# Tuning an antibody against a Kribbella MGMT family protein

A glutamate stands out from an early helix of the target, an MGMT family protein from Kribbella. In the starting model, an antibody Fv surrounds it with an arginine, a phenylalanine and a tryptophan. Every structure and effect described here is computed, with designs judged at their predicted interface, and none is measured.

Target: MDREEYVEAVLVAVESIPAGRVATYGDIAEYVGQGGPRQVGAVMREYGGAVGWWRVIRASGIPADEVLDQQIQLLRGDGIRVTNGKVNLREVRWNPEEQL

Starting Fv: VH: QVQLQQSDAELVKPGASVKISCKASGYTFILFNMHWAKQKPEQGLEWIGYIRPKYGDAKYNEKFKGKATLTADKSSSTAYMQLNSLTSEDSAVYFCKRSGWSHWGQGTTLTVSS VL: DIQMTQSPASLSVSVGETVTITCRASENINNNLAWYQQKQGKSPQLLVYAADELKDGVPSRFSGSGSGTQYSLKINSLQSEDFGSYYCQHDKNLPYTFGGGTRLEIK

In silico complex, binder last:
């Protein structure tokens, strides 16, 4: 797919994450079926403000350094437990095939 | 060149059902969600719900649960909305809208008349 | 559900004037807000996303602003083609509710 469609597809994948769930950058790359975590990260840095960007985290469960406090507040607003700056992915990882 | 082509206007009797189609082209259909909205004359827009063509599941505004059923056909790149047990309150223009940087169908006028 | 209260419901203004339309969300929507323009008989068109980002091709006389629960669309130096209806919509959480709309009439 072309660059503009790729950007939109990444943003749509992120928009699809329900409140109370999180995805890793790799999870988004897998959903789109093109690119990797770094390309997803580039899209999120430039356009992530258009969607629920706080629901995308590193595989470590740790938010990005520069937005740590803001992201933690938004995650807690979604009802997600954040302990010692870390999200427990086992508890809240988004499975896009899961029916809610 | 994203295009969303909706089916023609419908005139139906109360109690009937109708199925409105939205044929998509110019993009990867399964990667984008298809939203639906209702607009009555002199009234605003109401969000009905969306379908994820990739998985075939839908999410609904609670107001429209039981009224609307959203489906998608991946092989024809077409989303559908079925409206059941029609009353005059269902008379409106219905739009499909692709997620992302927003592309709208042209609208389908539904008139429910005895 | 997040309620969107949009005001005013209608305006009658002259070409060249400046207009501000507001939307208030019932809770913090963290800039997850879009503005749409709908001309009579046409489909809505996206003007602004993420509260303050202009969609490509939208004239710079349009601007979005706000944060938290309070958001605005401003139109500087109105042109005759700007008449129609304007809607805000949040996309923070389901359901993605619209504001009630603002009908902008040009004298």
């Amino acid at each position: 797919m072309d660059r503009e469609e790729y950007v939109e597809a990444v943003l749509v994948a992120v928009e699809s994450i329900p409140a109370g769930r999180v995805a890793t950058y790799g999870d988004i790359a897998e959903y789109v079926g093109q690119g990797g975590p770094r390309q997803v990260g580039a899209v999120m840095r430039e356009y992530g403000g258009a969607v629920g960007w706080w629901r995308v985290i590193r595989a470590s469960g740790i938010p990005a350094d520069e937005v740590l406090d803001q992201q933690i507040q938004l995650l807690r607003g979604d009802g997600i437990r954040v302990t010692n700056g870390k999200v427990n992915l086992r508890e809240v990882r988004w499975n896009p095939e899961e029916q809610l | 060149q994203v295009q969303l082509q909706q089916s023609d206007a419908e005139l139906v009797k109360p109690g009937a059902s109708v199925k409105i189609s939205c044929k998509a082209s110019g993009y990867t259909f399964i990667l984008f969600n298809m939203h639906w909205a209702k607009q009555k004359p002199e009234q605003g827009l109401e969000w009905i719900g969306y379908i994820r063509p990739k998985y075939g599941d839908a999410k609904y505004n609670e107001k429209f649960k039981g009224k609307a059923t959203l489906t998608a056909d991946k092989s024809s790149s077409t989303a559908y909305m079925q409206l059941n047990s029609l009353t005059s309150e269902d008379s409106a223009v219905y739009f499909c809208k692709r997620s992302g940087w927003s592309h709208w169908g042209q609208g389908t006028t539904l008139t429910v008349s005895s | 559900d997040i309620q969107m209260t949009q005001s005013p419901a209608s305006l009658s203004v002259s070409v060249g004037e400046t207009v501000t339309i507001t939307c208030r969300a019932s809770e913090n929507i963290n800039n997850n807000l879009a503005w749409y323009q709908q001309k009579q008989g046409k489909s809505p068109q996206l003007l602004v996303y993420a509260a303050d980002e202009l969609k490509d091709g939208v004239p710079s006389r349009f601007s979005g602003s706000g944060s938290g629960t309070q958001y605005s669309l401003k139109i500087n130096s109105l042109q005759s083609e700007d008449f129609g209806s304007y809607y805000c919509q949040h996309d923070k959480n389901l359901p993605y509710t619209f504001g009630g709309g603002t009908r902008l009439e040009i004298k």

Antibody residues carry HC or LC, for heavy or light chain, and all others belong to the target. Numbering runs sequentially along each chain. Each round builds on the current lead, at first the starting Fv.

## Around the Glu8 helix

Round 1 changes HC threonine 28 to arginine and HC phenylalanine 32 to tyrosine, both in CDR-H1. The threonine hydrogen-bonds to Glu5, while the phenylalanine lies against Glu5, Glu8, Ala9 and Val12. Predicted affinity falls far below that of the current lead. No reliable complex emerges, so new contacts cannot be read and neither change can be singled out.

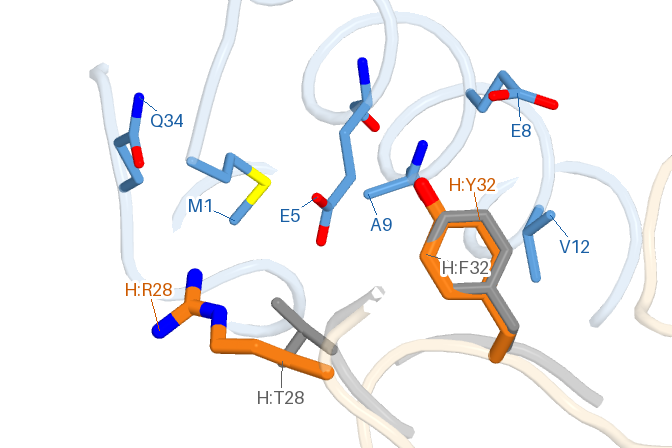
HC threonine 28 to arginine and HC phenylalanine 32 to tyrosine, overlaid on the earlier pose near Glu5, Glu8 and Val12, with old side chains gray, new ones orange and target residues blue. These views use one predicted model apiece and draw its polar contacts as dashes; the text counts only contacts that most of the models share.

Round 2 changes HC tryptophan 101 to glutamate and LC asparagine 32 to alanine. The CDR-H3 tryptophan covers Glu4, Val7, Glu8 and Tyr47, with a backbone hydrogen bond to Glu8; the CDR-L1 asparagine skims Ala50 through Gly52 and Trp54. The predicted effect is much weaker binding, with the docking left uncertain. Trading a broad ring for an acid beside other acids is a plausible cause, though the alanine may contribute.

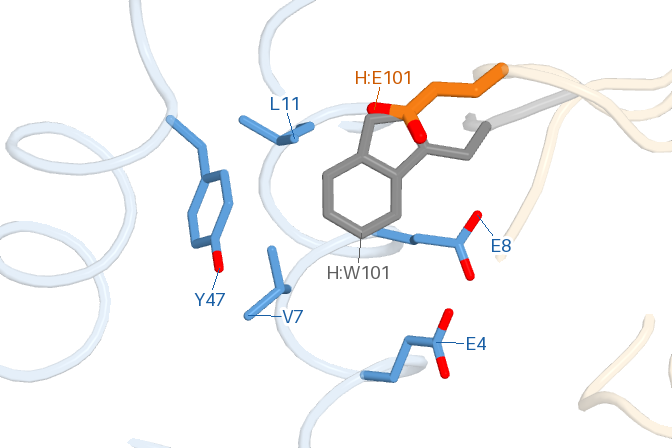
HC tryptophan 101 to glutamate, overlaid on the earlier pose beside Glu4, Glu8 and Tyr47.

Round 3 changes only HC phenylalanine 32 to tryptophan, at the ring that rests on the helix from Glu5 to Val12. In silico, this should lower affinity sharply. The model cannot place the antibody with confidence. The small Ala9 lets a ring approach the helix closely, and the larger indole may not fit there.

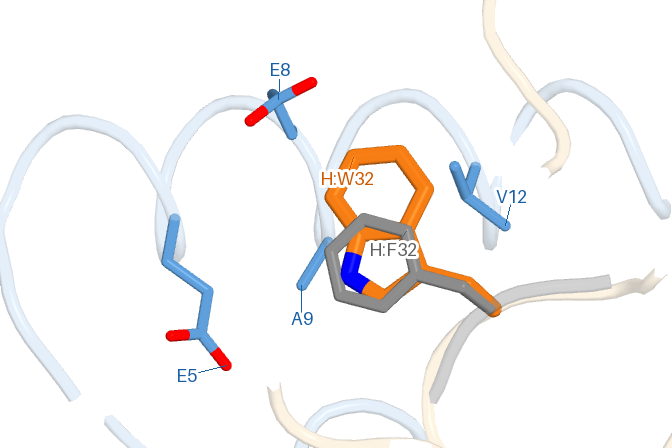
HC phenylalanine 32 to tryptophan, overlaid on the earlier pose at Glu8, Ala9 and Val12.

Round 4 changes HC tryptophan 101 to tyrosine, replacing the side chain that spans Glu4, Val7, Glu8 and Tyr47. The complex is predicted to form far less readily, and no dependable arrangement appears. Aromatic character alone seems insufficient: the patch probably needs the breadth of an indole, which glutamate also lacks.

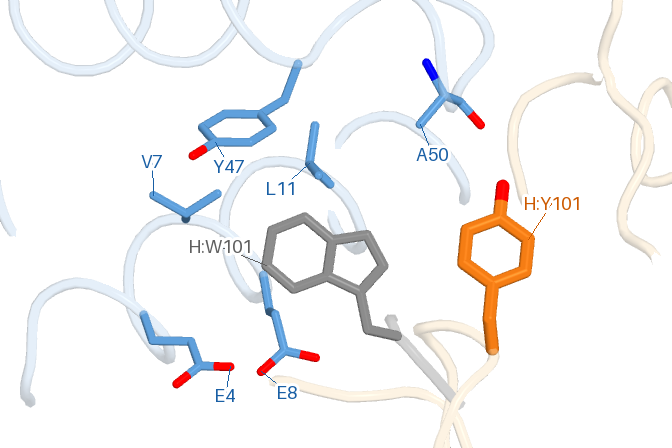
HC tryptophan 101 to tyrosine, overlaid on the earlier pose near Val7, Glu8 and Tyr47.

## The target's tail and the flanking contacts

Round 5 changes HC lysine 59 to glutamate and LC tyrosine 49 to arginine. The CDR-H2 lysine grazes Leu100, and the framework tyrosine leans on Ala50. The pair greatly weakens predicted affinity and leaves the binding mode unresolved. Arginine may be a poor cover for a small nonpolar residue, but the charge reversal on HC could also matter.

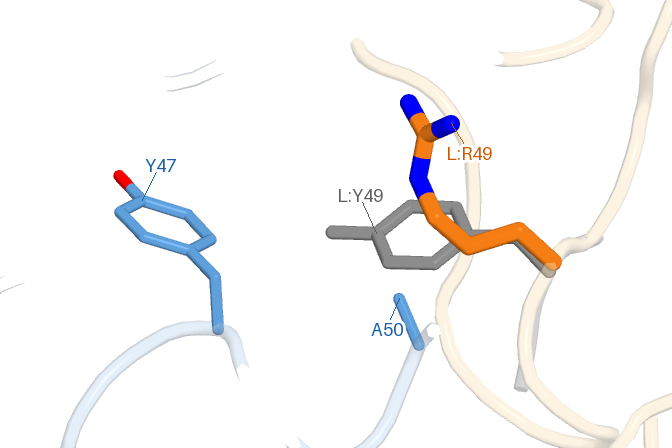
LC tyrosine 49 to arginine, overlaid on the earlier pose beside Tyr47 and Ala50.

Round 6 changes HC arginine 52 to tyrosine. This CDR-H2 arginine hydrogen-bonds to the backbone of Pro96. Computed affinity shows a steep decline from the current lead, without a trustworthy docking. Arginine offers a flexible, charged donor to a backbone carbonyl in the acidic tail, a role that a stiff phenol probably cannot fill.

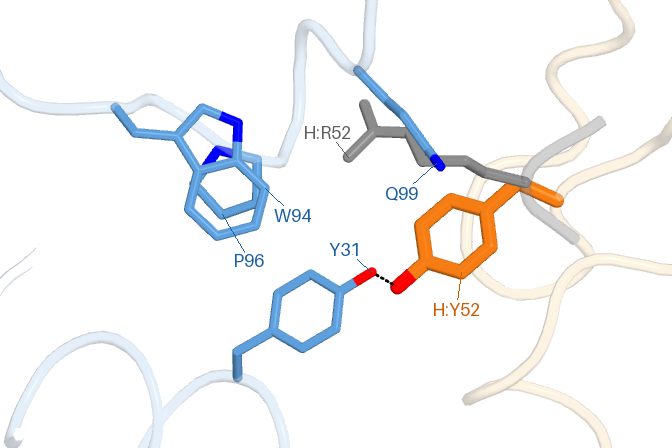
HC arginine 52 to tyrosine, shown with Tyr31, Trp94, Pro96 and Gln99.

Round 7 changes HC lysine 59 to leucine and LC asparagine 93 to glycine. The lysine only brushes Leu100, as the CDR-L3 asparagine does Ala19 and Arg55. Binding is expected to become much weaker, and the model settles on no clear complex. Such faint original contacts do not explain so large a loss.

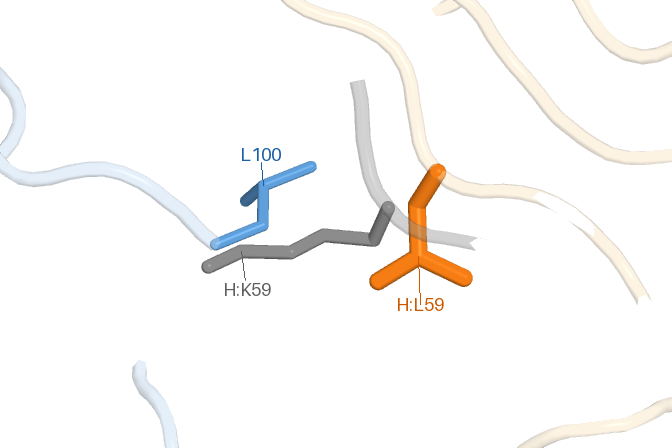
HC lysine 59 to leucine, next to Leu100.

Round 8 returns to the helix and changes HC phenylalanine 32 to lysine, removing the ring from Glu5, Glu8, Ala9 and Val12. In silico, affinity should drop a long way, and the antibody's placement is again doubtful. Nearby glutamates might seem to invite a positive charge. Taken with the tryptophan result, however, this suggests that a closely fitting nonpolar ring matters more.

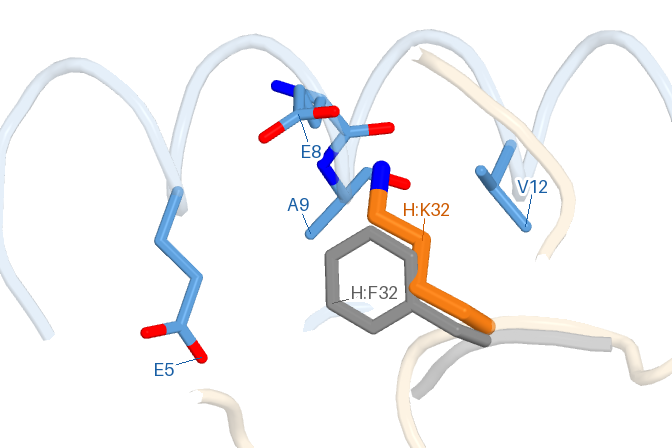
HC phenylalanine 32 to lysine, overlaid on the earlier pose among Glu5, Glu8, Ala9 and Val12.

Round 9 changes HC lysine 59 to threonine and LC tyrosine 96, in CDR-L3, to aspartate. They lightly touch Leu100 and Glu15, respectively. The modelled complex forms much less readily and has no credible geometry. Aspartate could repel Glu15. Every replacement of HC Lys59 has also fared badly, but always alongside another change, so its importance remains open.

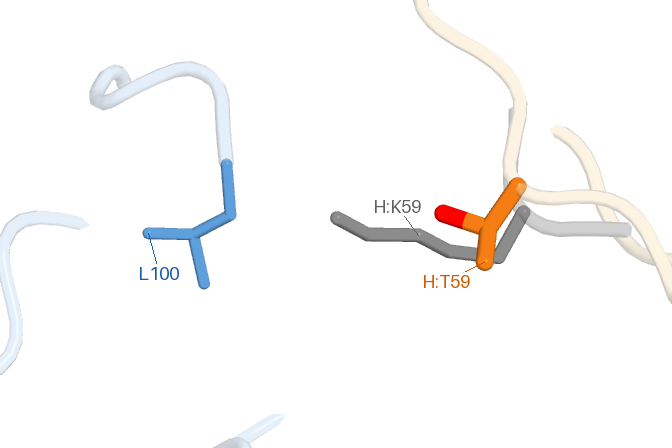
HC lysine 59 to threonine, overlaid on the earlier pose near Leu100.

Round 10 changes HC leucine 31 to isoleucine and LC asparagine 93 to aspartate. The CDR-H1 leucine nestles against Met1, Ala9 and Val32, while the asparagine sits at the fringe of Ala19 and Arg55. Together they cut predicted affinity severely, leaving no convincing fit. Branching nearer the backbone may spoil the leucine's packing, although the aspartate cannot be excluded.

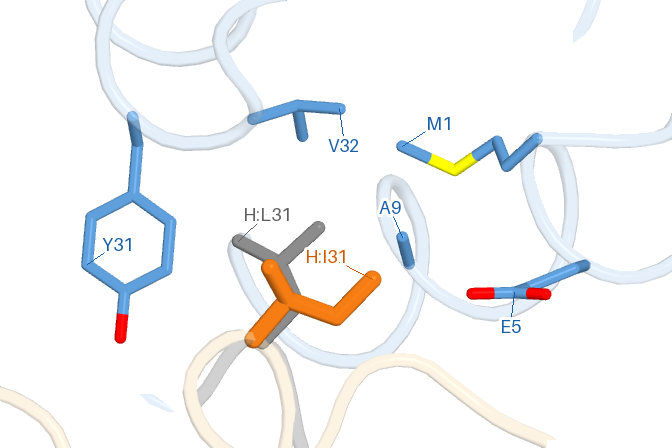
HC leucine 31 to isoleucine, overlaid on the earlier pose near Met1, Ala9 and Val32.

## Near Glu15 and Trp54

Round 11 changes HC tyrosine 50 to tryptophan, in CDR-H2, and LC aspartate 52 to threonine, in CDR-L2. Neither original residue touches the target consistently. Predicted affinity improves on the current lead, and both changes are carried forward. Neither new residue makes a lasting contact in this comparison, so contacts do not explain the gain. Removing a negative charge may suit this acidic target, or the indole may support neighboring loops.

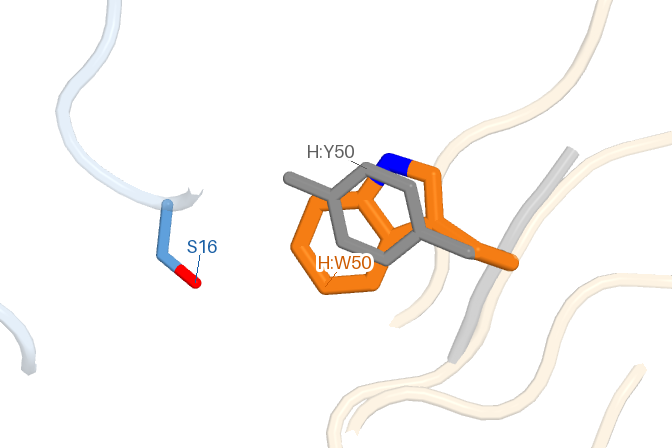
HC tyrosine 50 to tryptophan, with Ser16 nearby.

Round 12 changes HC arginine 98 to lysine and LC tyrosine 96 to serine. The CDR-H3 arginine forms a salt bridge with Glu8; in the current lead, the tyrosine rests against Glu15 and hydrogen-bonds to it. The computed effect is weaker binding, so the lead stays. Lysine keeps the salt bridge, whereas serine loses touch with the target. That points toward the missing tyrosine, also absent in round 9, without proving it responsible.

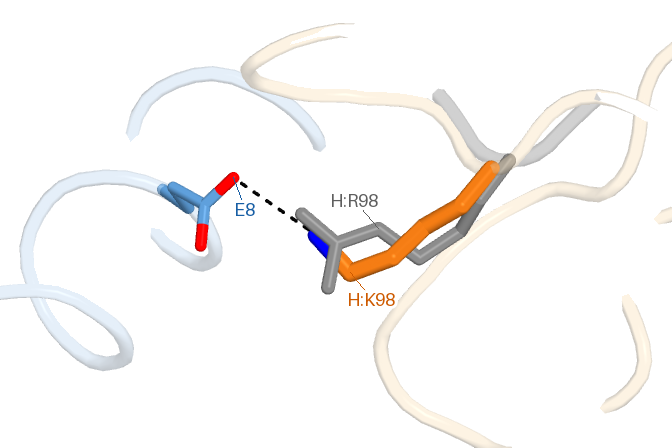
HC arginine 98 to lysine, opposite Glu8.

Round 13 changes LC asparagine 32 to valine, at a position now lying against Trp54. In silico, this should raise affinity, and the variant becomes the current lead. Valine keeps Trp54 and adds Val51. Elsewhere, LC Asp91 gains packing against Glu15, while LC Tyr49 leaves Ala50. A branched nonpolar side chain probably suits this hydrophobic patch better than an amide, and offers more surface than the alanine of round 2.

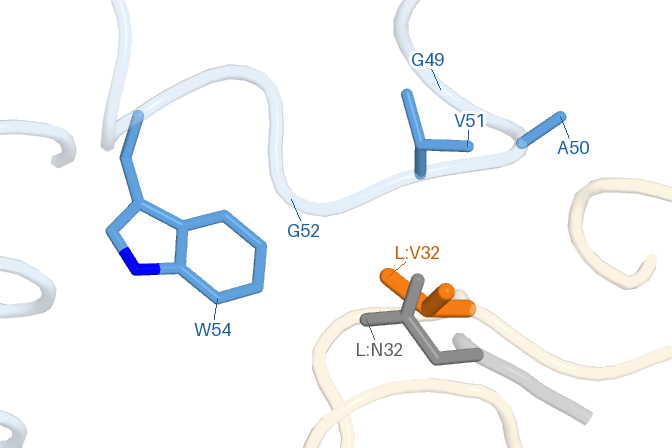
LC asparagine 32 to valine, beside Ala50, Val51 and Trp54.

## The rim and the middle of the site

Round 14 changes LC asparagine 31 to tyrosine, at a CDR-L1 position that just reaches Gly49. The complex is predicted to form about as readily, and the lead is retained. Tyrosine makes the same marginal contact, while HC Asp57 picks up Gln99 elsewhere. The added ring apparently finds little to bury itself against.

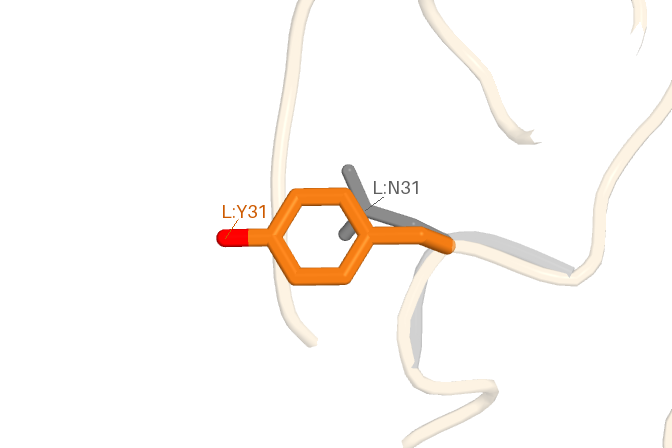
LC asparagine 31 to tyrosine, with no target residue close enough to be drawn.

Round 15 changes HC aspartate 57 to isoleucine and HC histidine 103 to methionine. The CDR-H2 aspartate lies against Leu100, and the CDR-H3 histidine grazes Glu8. The pair leaves predicted affinity essentially as it is and is not kept. Isoleucine meets Glu97 and Gln99 instead, while methionine has no persistent partner. Exchanging one contact along the tail for another seems to buy little.

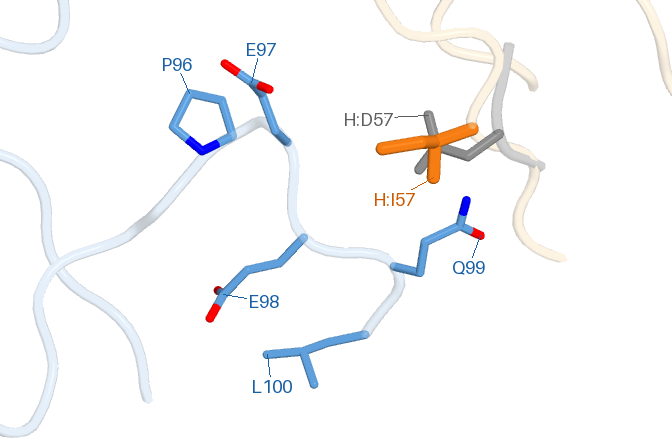
HC aspartate 57 to isoleucine, alongside Glu97, Gln99 and Leu100.

Round 16 changes HC tyrosine 55 to lysine and LC aspartate 91 to phenylalanine. The CDR-H2 tyrosine sits against Tyr31, Pro96 and Glu97; the CDR-L3 aspartate presses on Glu15 despite their like charges. Computed affinity falls far short of the current lead. Lysine merely brushes Gln99, and phenylalanine only skims Glu8. Lost aromatic packing or added bulk could outweigh any relief from repulsion.

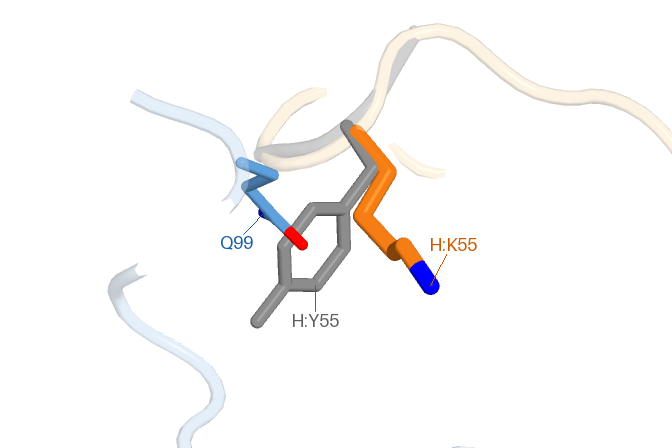
HC tyrosine 55 to lysine near Gln99, with the earlier binder overlaid on the new pose.

Round 17 changes HC serine 99 to phenylalanine, where CDR-H3 meets Val12. Binding is expected to be neither stronger nor weaker, so serine stays. The ring reaches Leu11, Val12, Glu15 and Val51. HC Asn33 gains Val12, HC His35 hydrogen-bonds to Glu15 and HC Asp57 meets Gln99, while LC Asp91 loses its packing on Glu15. The richer contacts bring no clear gain, perhaps because accommodating the ring has a cost.

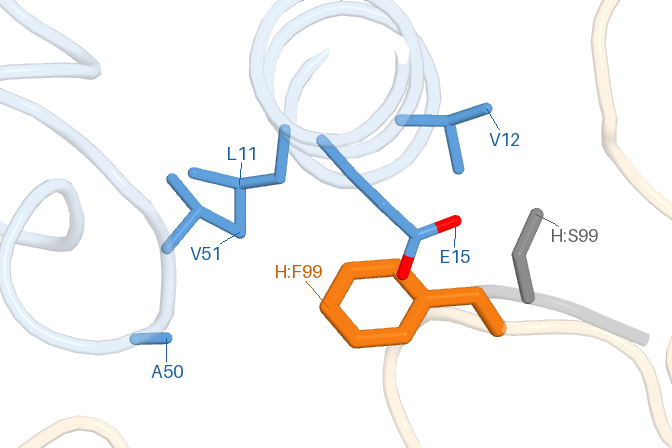
HC serine 99 to phenylalanine, among Leu11, Val12, Glu15 and Val51.

Round 18 changes HC threonine 28 to histidine and LC asparagine 31 to histidine. The threonine hydrogen-bonds to Glu5, and the asparagine is barely within reach of Gly49. In silico, the pair should not appreciably alter affinity, and it is set aside. HC His28 preserves the hydrogen bonds and adds packing against Met1 and Glu5; LC His31 remains peripheral. Keeping the bonds to Glu5 may explain the tolerance.

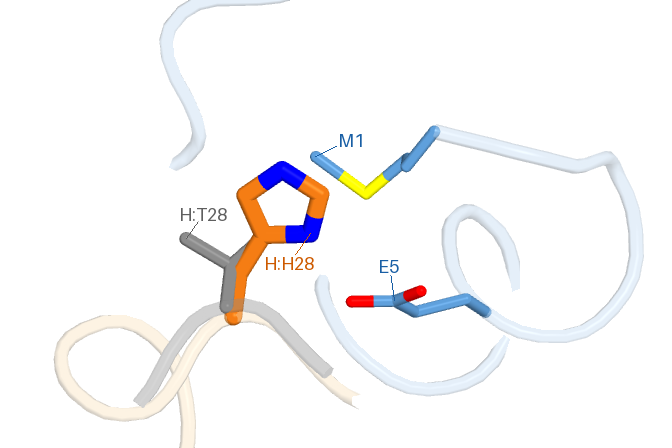
HC threonine 28 to histidine, next to Met1 and Glu5.

## What this surface asks of a binder

The best design is the lead from round 13, carrying HC tyrosine 50 to tryptophan, LC aspartate 52 to threonine and LC asparagine 32 to valine. Its predicted binding is far better than that of the starting Fv, and its interface is modelled with confidence.

Final Fv: VH: QVQLQQSDAELVKPGASVKISCKASGYTFILFNMHWAKQKPEQGLEWIGWIRPKYGDAKYNEKFKGKATLTADKSSSTAYMQLNSLTSEDSAVYFCKRSGWSHWGQGTTLTVSS VL: DIQMTQSPASLSVSVGETVTITCRASENINNVLAWYQQKQGKSPQLLVYAATELKDGVPSRFSGSGSGTQYSLKINSLQSEDFGSYYCQHDKNLPYTFGGGTRLEIK

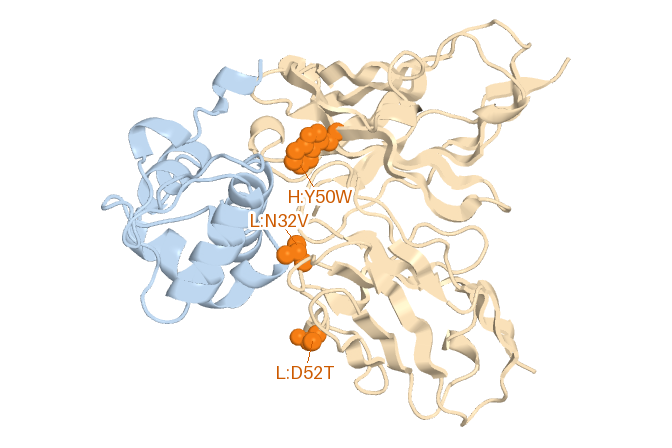
The whole final complex, with the target pale blue, the antibody pale orange and side chains that differ from the start as orange spheres.

In this final model, HC Trp50 does lie against Glu15 and Ser16. LC Asn30 reaches Trp54, Gln70 and Leu74, while LC Lys92 and LC Asn93 hydrogen-bond to Arg55.

The predictions favor preserving a close fit around the Glu8 helix. Single changes give the clearest support to phenylalanine at HC 32, tryptophan at HC 101 and, at the Pro96 backbone, arginine at HC 52. Paired changes suggest, less firmly, keeping leucine at HC 31 and tyrosines at HC 55 and LC 96. The models also retain a positive charge at HC 98 facing Glu8 and a hydrogen-bonding side chain at HC 28 facing Glu5.

For added strength, the predictions favor a compact hydrophobic residue at LC 32, against Val51 and Trp54, and the pairing of HC Trp50 with LC Thr52. Extra bulk at LC 31 or HC 99 is tolerated but brings no computed benefit. The predictions argue against resizing the aromatic anchors or trading them for charges, even where a nearby glutamate makes a lysine look tempting.